Target, a carrier domain-containing protein from Actinomycetes: MERAPVNRDEVLQEIHQIAKEFAASSGRTVNENSQNFLDAYGFTSLDALEFLLLLEERFGVTFEDEDLTEDTLTSEDRLAEYVVERLG

Starting binder, a nanobody (VHH): QVQLVETGGGLVQPGGSLKLSCAASGSTSGIFLWGWYRQAPGKQRELVATMLGEIPGDSEDSVKGRFTISRDNAKNTVYLQMNSLKPEDTAVYYCNALKLRGGRSHYWGQGTQVTVSS

Here is the predicted structure of the unmutated complex.
Amino acid sequence: MERAPVNRDEVLQEIHQIAKEFAASSGRTVNENSQNFLDAYGFTSLDALEFLLLLEERFGVTFEDEDLTEDTLTSEDRLAEYVVERLG
Amino acid sequence: QVQLVETGGGLVQPGGSLKLSCAASGSTSGIFLWGWYRQAPGKQRELVATMLGEIPGDSEDSVKGRFTISRDNAKNTVYLQMNSLKPEDTAVYYCNALKLRGGRSHYWGQGTQVTVSS
């Protein structure tokens, strides 16, 4: 039914790269000591939504309101897991 | 088409508290960002606090620690708990909802007046 092979580490690396590039292009200051990626990249709420739209386009996934939780908005690892689940 | 109705405003003394409510109706699916804004007489509308999905987002520095945004998904309602009110908080408070897909669409309520005065 599902179970397509998906390389989670590659998804995580792409998410990380997109976040870094978006933060840089937006003039944000990166805090390398934070696991909360909103804080790590200095994203406003609008920045976070723009970033999620970039992920939707890159991976062909769709986020829903219920997907915007503390877990998915505070950790690149958990966001990657969420994306991988939607790709499968 | 989303309709927003703010309630809970009123007259309060400095140091007092109010809780604002914003009830949404209509086509509310796809709203990812909720916000409270305020506009004092003669000033531009300014951001007070936002709710991103299920978590609090941005808040204006002058209200941090005093105002708390929250949400009740079952009722499509967003709240602003306002504590330790000061005269400079006097403004019309507006609820905003942002639909992201299909072009950005901001929806606004008509506002509720908050007056902080002795």

The target site is largely helical. It combines a hydrophobic patch (Ala48, Leu49, Leu53, Leu68, Leu73) with polar Thr44 and Ser45 and acidic residues such as Glu50 and Asp65. Numbering runs sequentially along each chain, without an antibody scheme, and residues belong to the binder unless marked as the target's. Every structure and outcome here is predicted, and none is measured.

## Position 101

Problem: What does Arg101→Ser do in CDR3?

Solution: The variant comes out behind the starting design in the prediction, with no reliable placement on the target. Arg101 forms a salt bridge with target Glu56 and a hydrogen bond to the target Phe63 backbone. Serine lacks that reach and charge, though this need not be the whole explanation.

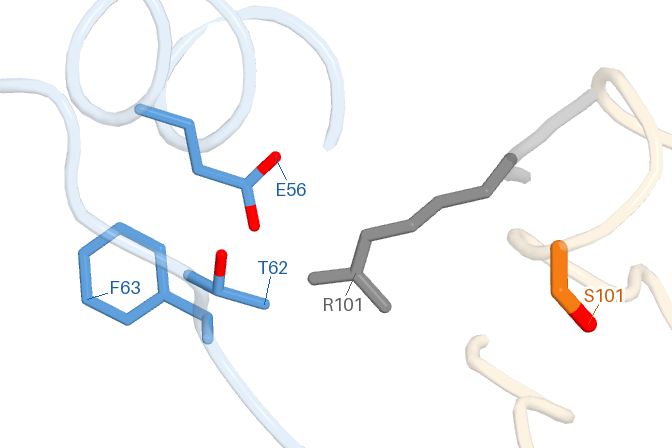
Arg101→Ser, overlaid on the earlier pose near target Glu56 and Phe63, with the old side chain gray, the new one orange and target residues blue. In every panel, a dashed line is a polar contact in that particular model; the discussion ignores those that don't recur across predictions.

## Position 58

Problem: How does Asp58→Gly fare in CDR2?

Solution: It falls behind, and its placement is uncertain. Asp58 rests against target Thr44 and Ser45, hydrogen-bonding to Ser45's side chain and backbone. Glycine has no carboxylate, so it probably removes a polar anchor.

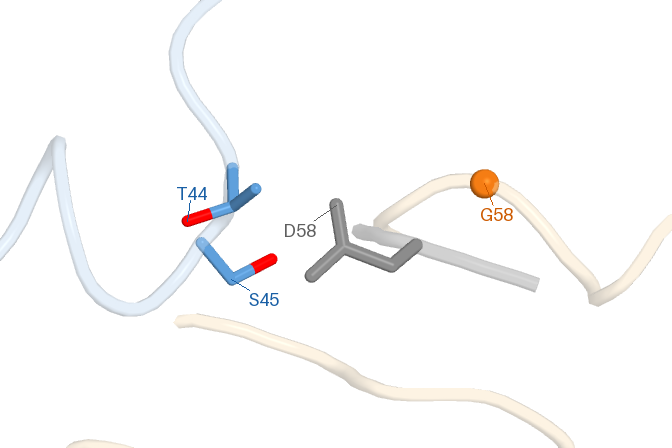
Asp58→Gly, overlaid on the earlier pose beside target Thr44 and Ser45.

## Position 32

Problem: What follows from Phe32→Leu in CDR1?

Solution: The prediction is about level. Leucine keeps the ring's contacts with target Leu49, Glu64, Asp65 and Leu68, but loses target Phe63. An aromatic ring seems dispensable here, and the starting sequence remains the working design.

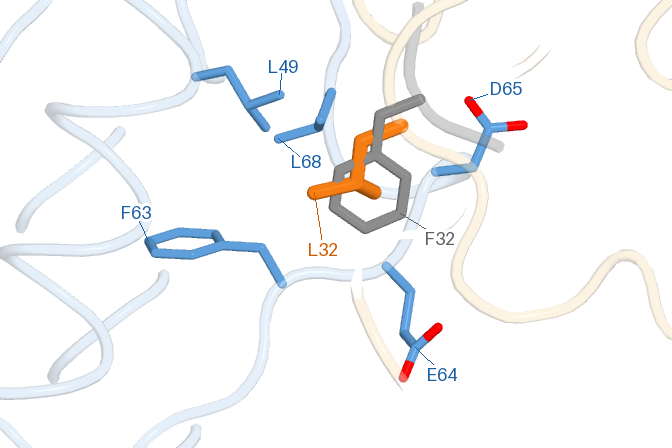
Phe32→Leu among target Leu49, Phe63, Asp65 and Leu68.

## Positions 32, 50 and 53

Problem: What about Phe32→Arg + Thr50→Lys + Gly53→Ser, across CDR1 and CDR2?

Solution: This variant comes out far behind, without a dependable pose. The changes replace Phe32's ring, remove the Thr50 hydroxyl that bonds to target Ser45, and add a side chain beside target Asp65 and Leu68. Crowding is plausible, but no single change can be blamed.

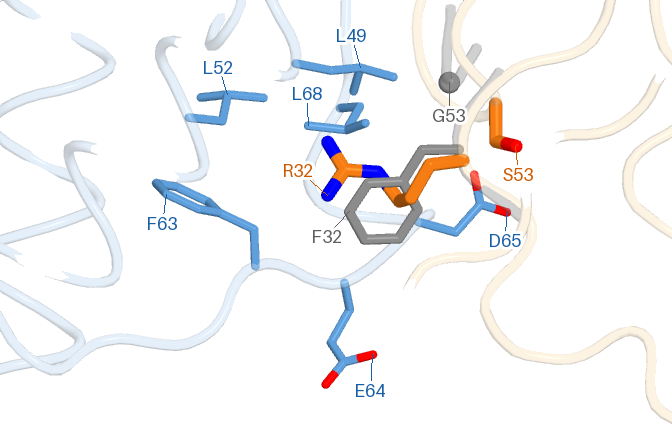
Phe32→Arg and Gly53→Ser, overlaid on the earlier pose near target Leu49, Asp65 and Leu68.

## Positions 52, 98 and 100

Problem: How does the model treat Leu52→Gln in CDR2 together with Leu98→Trp + Leu100→Met in CDR3?

Solution: It puts them behind and cannot place the binder with confidence. All three leucines touch target Leu49, with Leu52 also reaching target Leu73 and Leu100 target Leu53. A polar amide or a bulky indole may disturb this hydrophobic cluster.

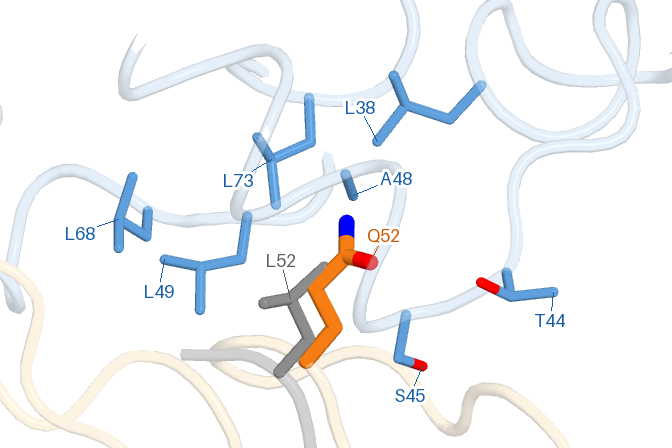
Leu52→Gln near target Ala48, Leu49 and Leu73.

## Positions 32, 33 and 101

Problem: Where does Phe32→Leu + Leu33→His + Arg101→Leu, in CDR1 and CDR3, land?

Solution: It finishes about even and is not kept. His33 retains leucine's contacts with target Ser45 and Leu49, adds a hydrogen bond to that serine and reaches target Leu46. Leu101 makes no lasting contact, so the arginine's bonds are dispensable in this combination, perhaps offset by His33.

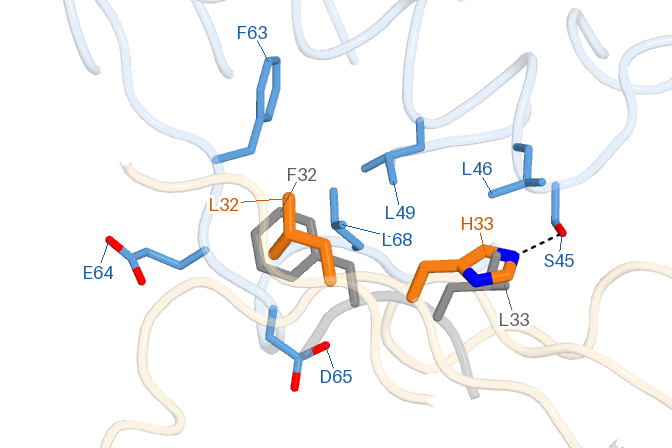
Phe32→Leu and Leu33→His near target Ser45, Leu46, Leu49 and Asp65.

## Positions 31, 33 and 50

Problem: What happens with Ile31→Lys + Leu33→His + Thr50→Tyr, in CDR1 and CDR2?

Solution: The variant comes out behind, with no trustworthy pose. Ile31 only grazes target Asp65, and His33 is tolerated in the previous variant. Suspicion falls on tyrosine, which may be too large for Thr50's place beside target Ser45, but that change is not isolated.

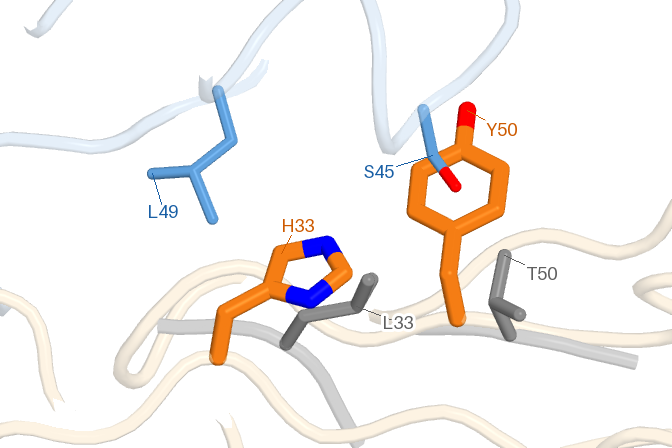
Leu33→His and Thr50→Tyr beside target Ser45 and Leu49.

## Position 55

Problem: Does Ile55→Leu in CDR2 make a difference?

Solution: The prediction hardly moves, and the working design stands. The side chain keeps target Leu73 and trades target Glu70 for Thr74, while framework Arg71 loses its salt bridge to target Asp65. These similarly sized hydrophobic residues appear to serve equally well.

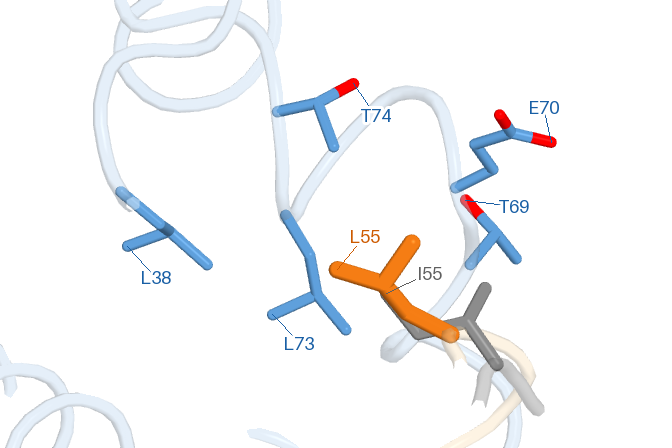
Ile55→Leu near target Glu70, Leu73 and Thr74.

## Positions 32, 54 and 55

Problem: What comes of Phe32→Lys + Glu54→His + Ile55→Phe, in CDR1 and CDR2?

Solution: This variant comes out ahead in the prediction and becomes the working design. Lys32 still touches target Leu49 and hydrogen-bonds to the target Phe63 backbone, while Arg101 loses its bonds. His54 keeps the backbone pairing with target Leu68 and adds a hydrogen bond to target Asp65. Phe55 extends isoleucine's footprint to target Thr69 and Thr74. Gaining a positive charge and shedding a negative one probably suits this acidic surface, but the credit is shared.

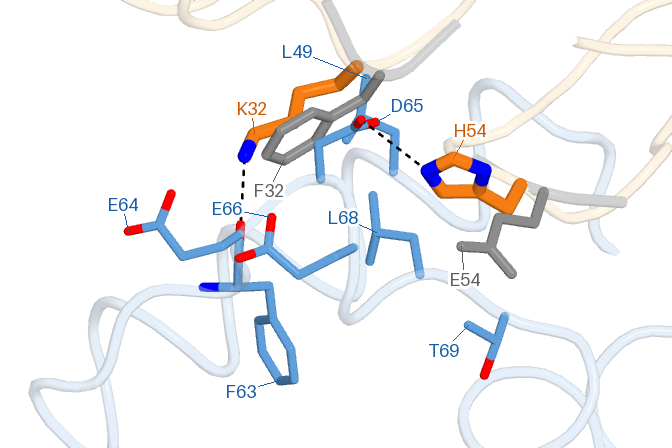
Phe32→Lys and Glu54→His near target Leu49, Phe63, Asp65 and Leu68.

## Position 100

Problem: What is the effect of Leu100→Val in CDR3?

Solution: Valine moves ahead and is carried forward. It keeps the contact with target Leu53 and loses the one with target Leu49. The contacts do not explain the gain, though a smaller side chain may fit more easily.

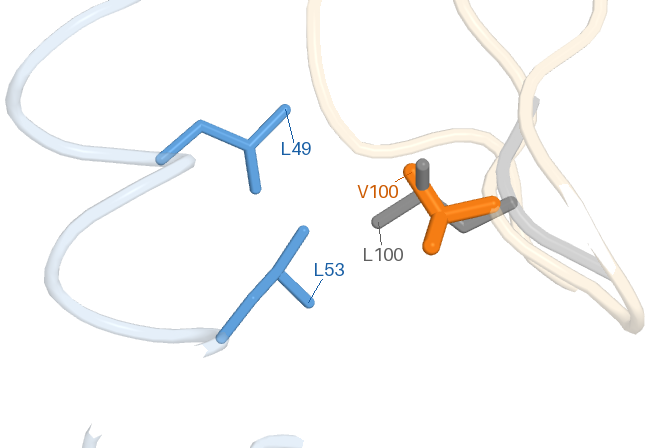
Leu100→Val beside target Leu49 and Leu53.

## Position 54

Problem: How does His54→Val in CDR2 compare?

Solution: It comes out behind the working design. The backbone pairing with target Leu68 survives, but valine loses histidine's hydrogen bond and packing with target Asp65. A new salt bridge from Lys32 to that aspartate does not make up the difference, suggesting that the histidine side chain matters.

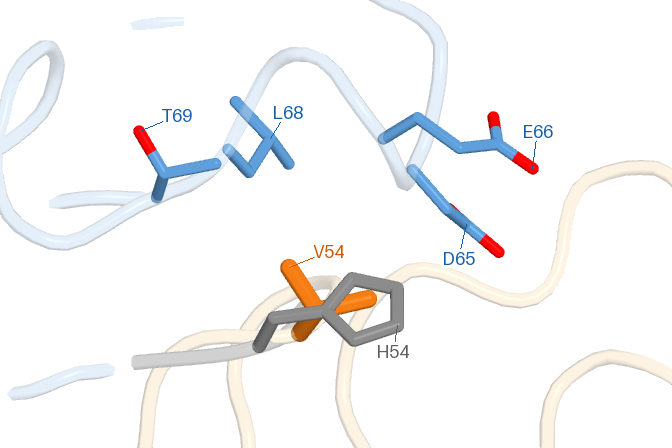
His54→Val near target Asp65 and Leu68.

## Positions 98 and 105

Problem: What does Leu98→Ile + Ser105→Glu do in CDR3?

Solution: The result is roughly a tie, so neither change is kept. Isoleucine preserves the hydrophobic contact with target Leu49, and position 105 has no stable target contact before or after.

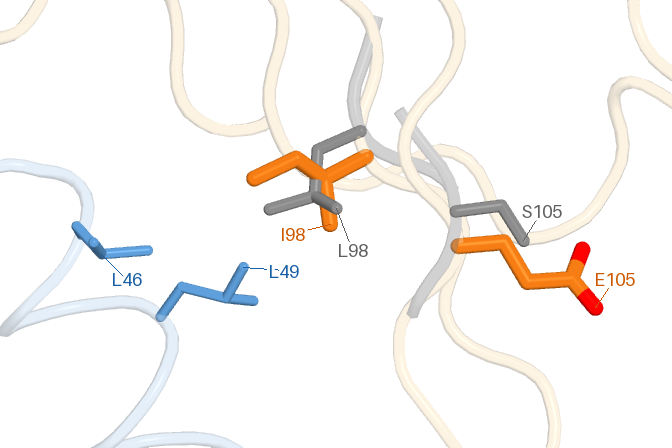
Leu98→Ile + Ser105→Glu, with target Leu46 and Leu49.

## Positions 52 and 58

Problem: How does Leu52→Val + Asp58→Gly fare in CDR2?

Solution: The prediction puts it far behind. Val52 keeps target Leu73 and picks up target Ser45, but gives up target Ala48 and Leu49. Gly58 loses all of aspartate's contacts with target Thr44 and Ser45. That change is already unfavorable alone in the starting design, and shortening Leu52 may add to the cost.

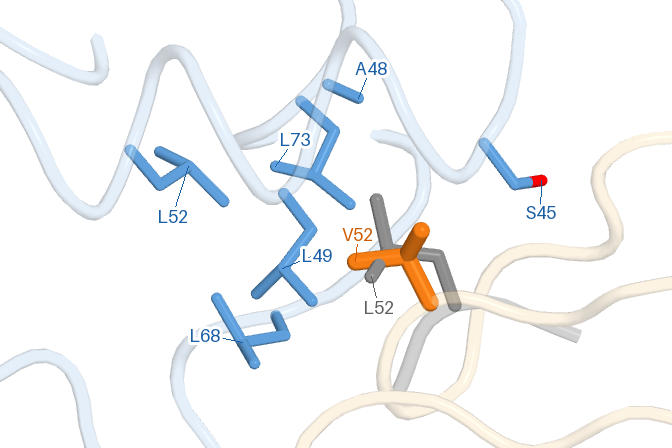
Leu52→Val among target Ser45, Ala48, Leu49 and Leu73.

## Positions 57 and 104

Problem: What follows from Gly57→Met in CDR2 with Arg104→Leu in CDR3?

Solution: The pair comes out ahead and joins the working design. Where glycine only brushes target Ser45, methionine lies against target Ser45 and Ala48, and Val100 now reaches target Leu49. Leu104 gives up the salt bridge to target Glu50 and makes only glancing contact, while Asp58's backbone loses its bond to target Ser45. The added packing may outweigh these losses, though neither change is tested alone.

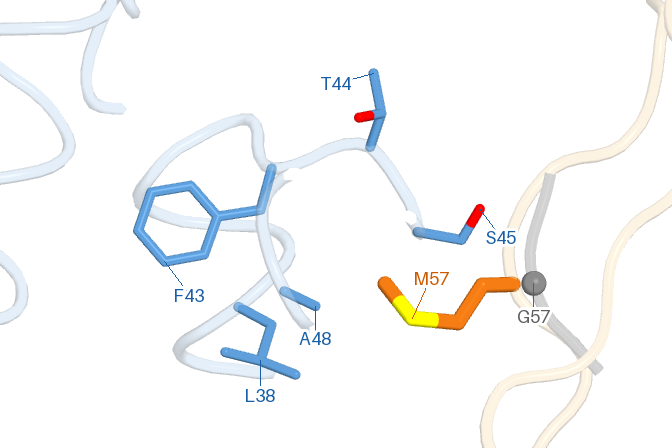
Gly57→Met near target Thr44, Ser45 and Ala48.

## Position 52

Problem: Where does Leu52→Asn in CDR2 leave the design?

Solution: It ends up far behind, in a different pose. Leucine nestles among target Ala48, Leu49 and Leu73, whereas asparagine only skims target Leu49. The two are similar in size, so this single change points to a need for hydrophobic character.

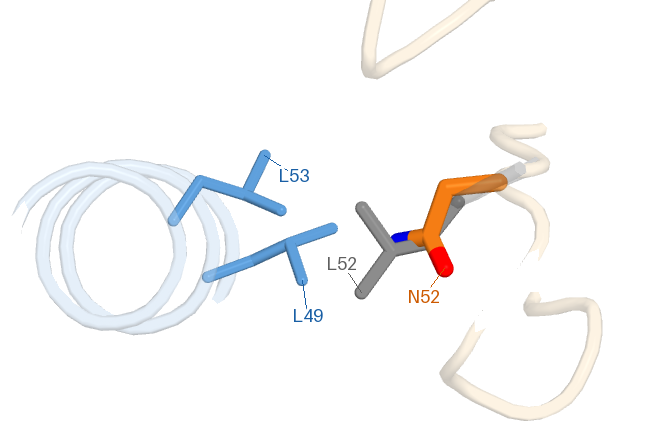
Leu52→Asn near target Leu49 and Leu53, with the old binder overlaid on the new pose.

## Positions 50, 53 and 55

Problem: What happens with Thr50→Pro + Gly53→Leu + Phe55→Tyr in CDR2?

Solution: The variant comes out far behind, and no convincing pose emerges. Proline removes the hydroxyl that bonds to target Ser45 and may distort the strand. Leu53 adds bulk near target Asp65 and Leu68, and Tyr55 adds a hydroxyl to the ring that meets target Leu73. Their effects cannot be separated.

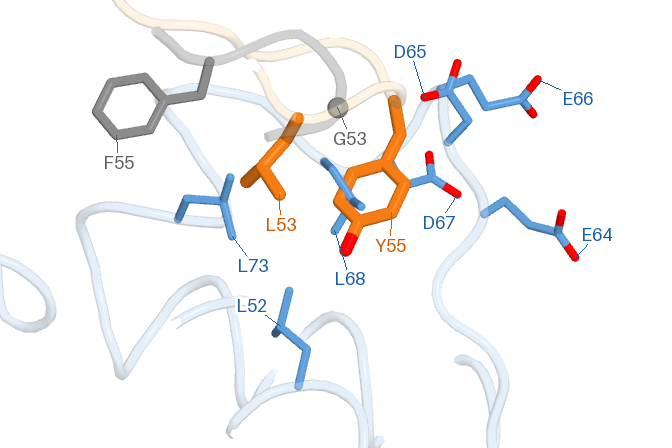
Phe55→Tyr and Gly53→Leu, overlaid on the earlier pose near target Asp65, Leu68 and Leu73.

## Positions 53, 55 and 104

Problem: What about Gly53→Ser + Phe55→Met + Leu104→Pro, in CDR2 and CDR3?

Solution: This combination trails the working design. Ser53 gains a hydrogen bond to target Asp65 and contact with target Leu68. However, Met55 loses target Thr74, Pro104 makes no lasting contact, and Met57 loses target Ala48. The lost packing may outweigh the new bond.

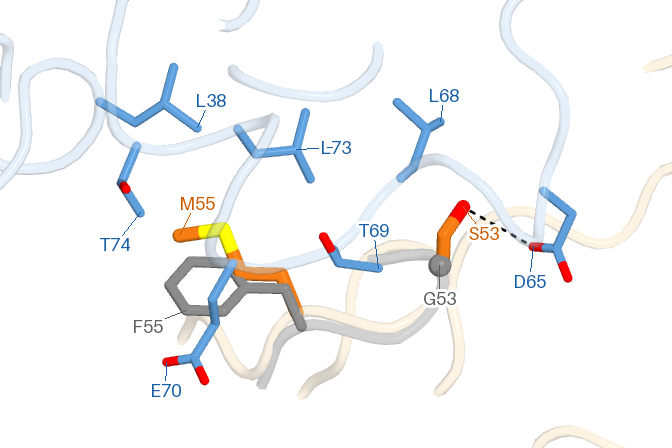
Phe55→Met and Gly53→Ser near target Asp65, Leu68, Leu73 and Thr74.

## What this target wants

The best design carries Phe32→Lys + Glu54→His + Ile55→Phe + Gly57→Met + Leu100→Val + Arg104→Leu. It comes out far ahead of the start in the prediction, with a confidently modelled interface.

Final sequence: QVQLVETGGGLVQPGGSLKLSCAASGSTSGIKLWGWYRQAPGKQRELVATMLGHFPMDSEDSVKGRFTISRDNAKNTVYLQMNSLKPEDTAVYYCNALKVRGGLSHYWGQGTQVTVSS

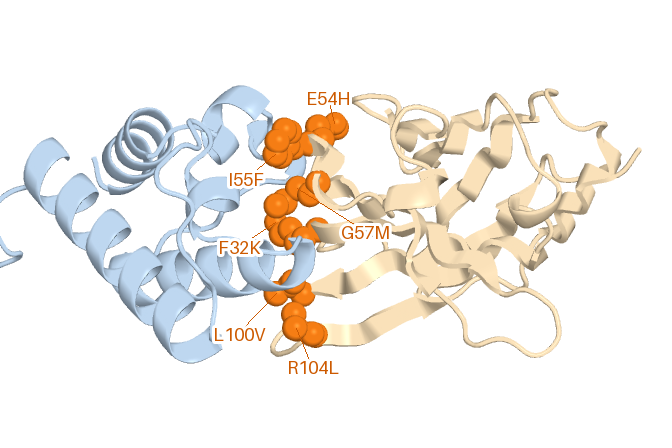
The final complex, with the target pale blue, the binder pale orange and side chains that differ from the start as orange spheres.

The predictions favor a hydrophobic center: Leu52 against target Ala48, Leu49 and Leu73, leucine or isoleucine at 98 against target Leu49, and compact Val100 against target Leu53. Phe55 and Met57 extend this cover, though each is favored only as part of a combination.

Around that center, they favor well-placed polar groups. Asp58 and Thr50 bond to target Ser45, His54 and Arg71 engage target Asp65, and Lys32 reaches the target Phe63 backbone. The CDR3 salt bridges appear optional.

The changes to avoid are a polar residue at 52, glycine at 58 and valine at 54. Every variant that replaces Thr50 or Gly53 also falls behind, although always alongside other changes.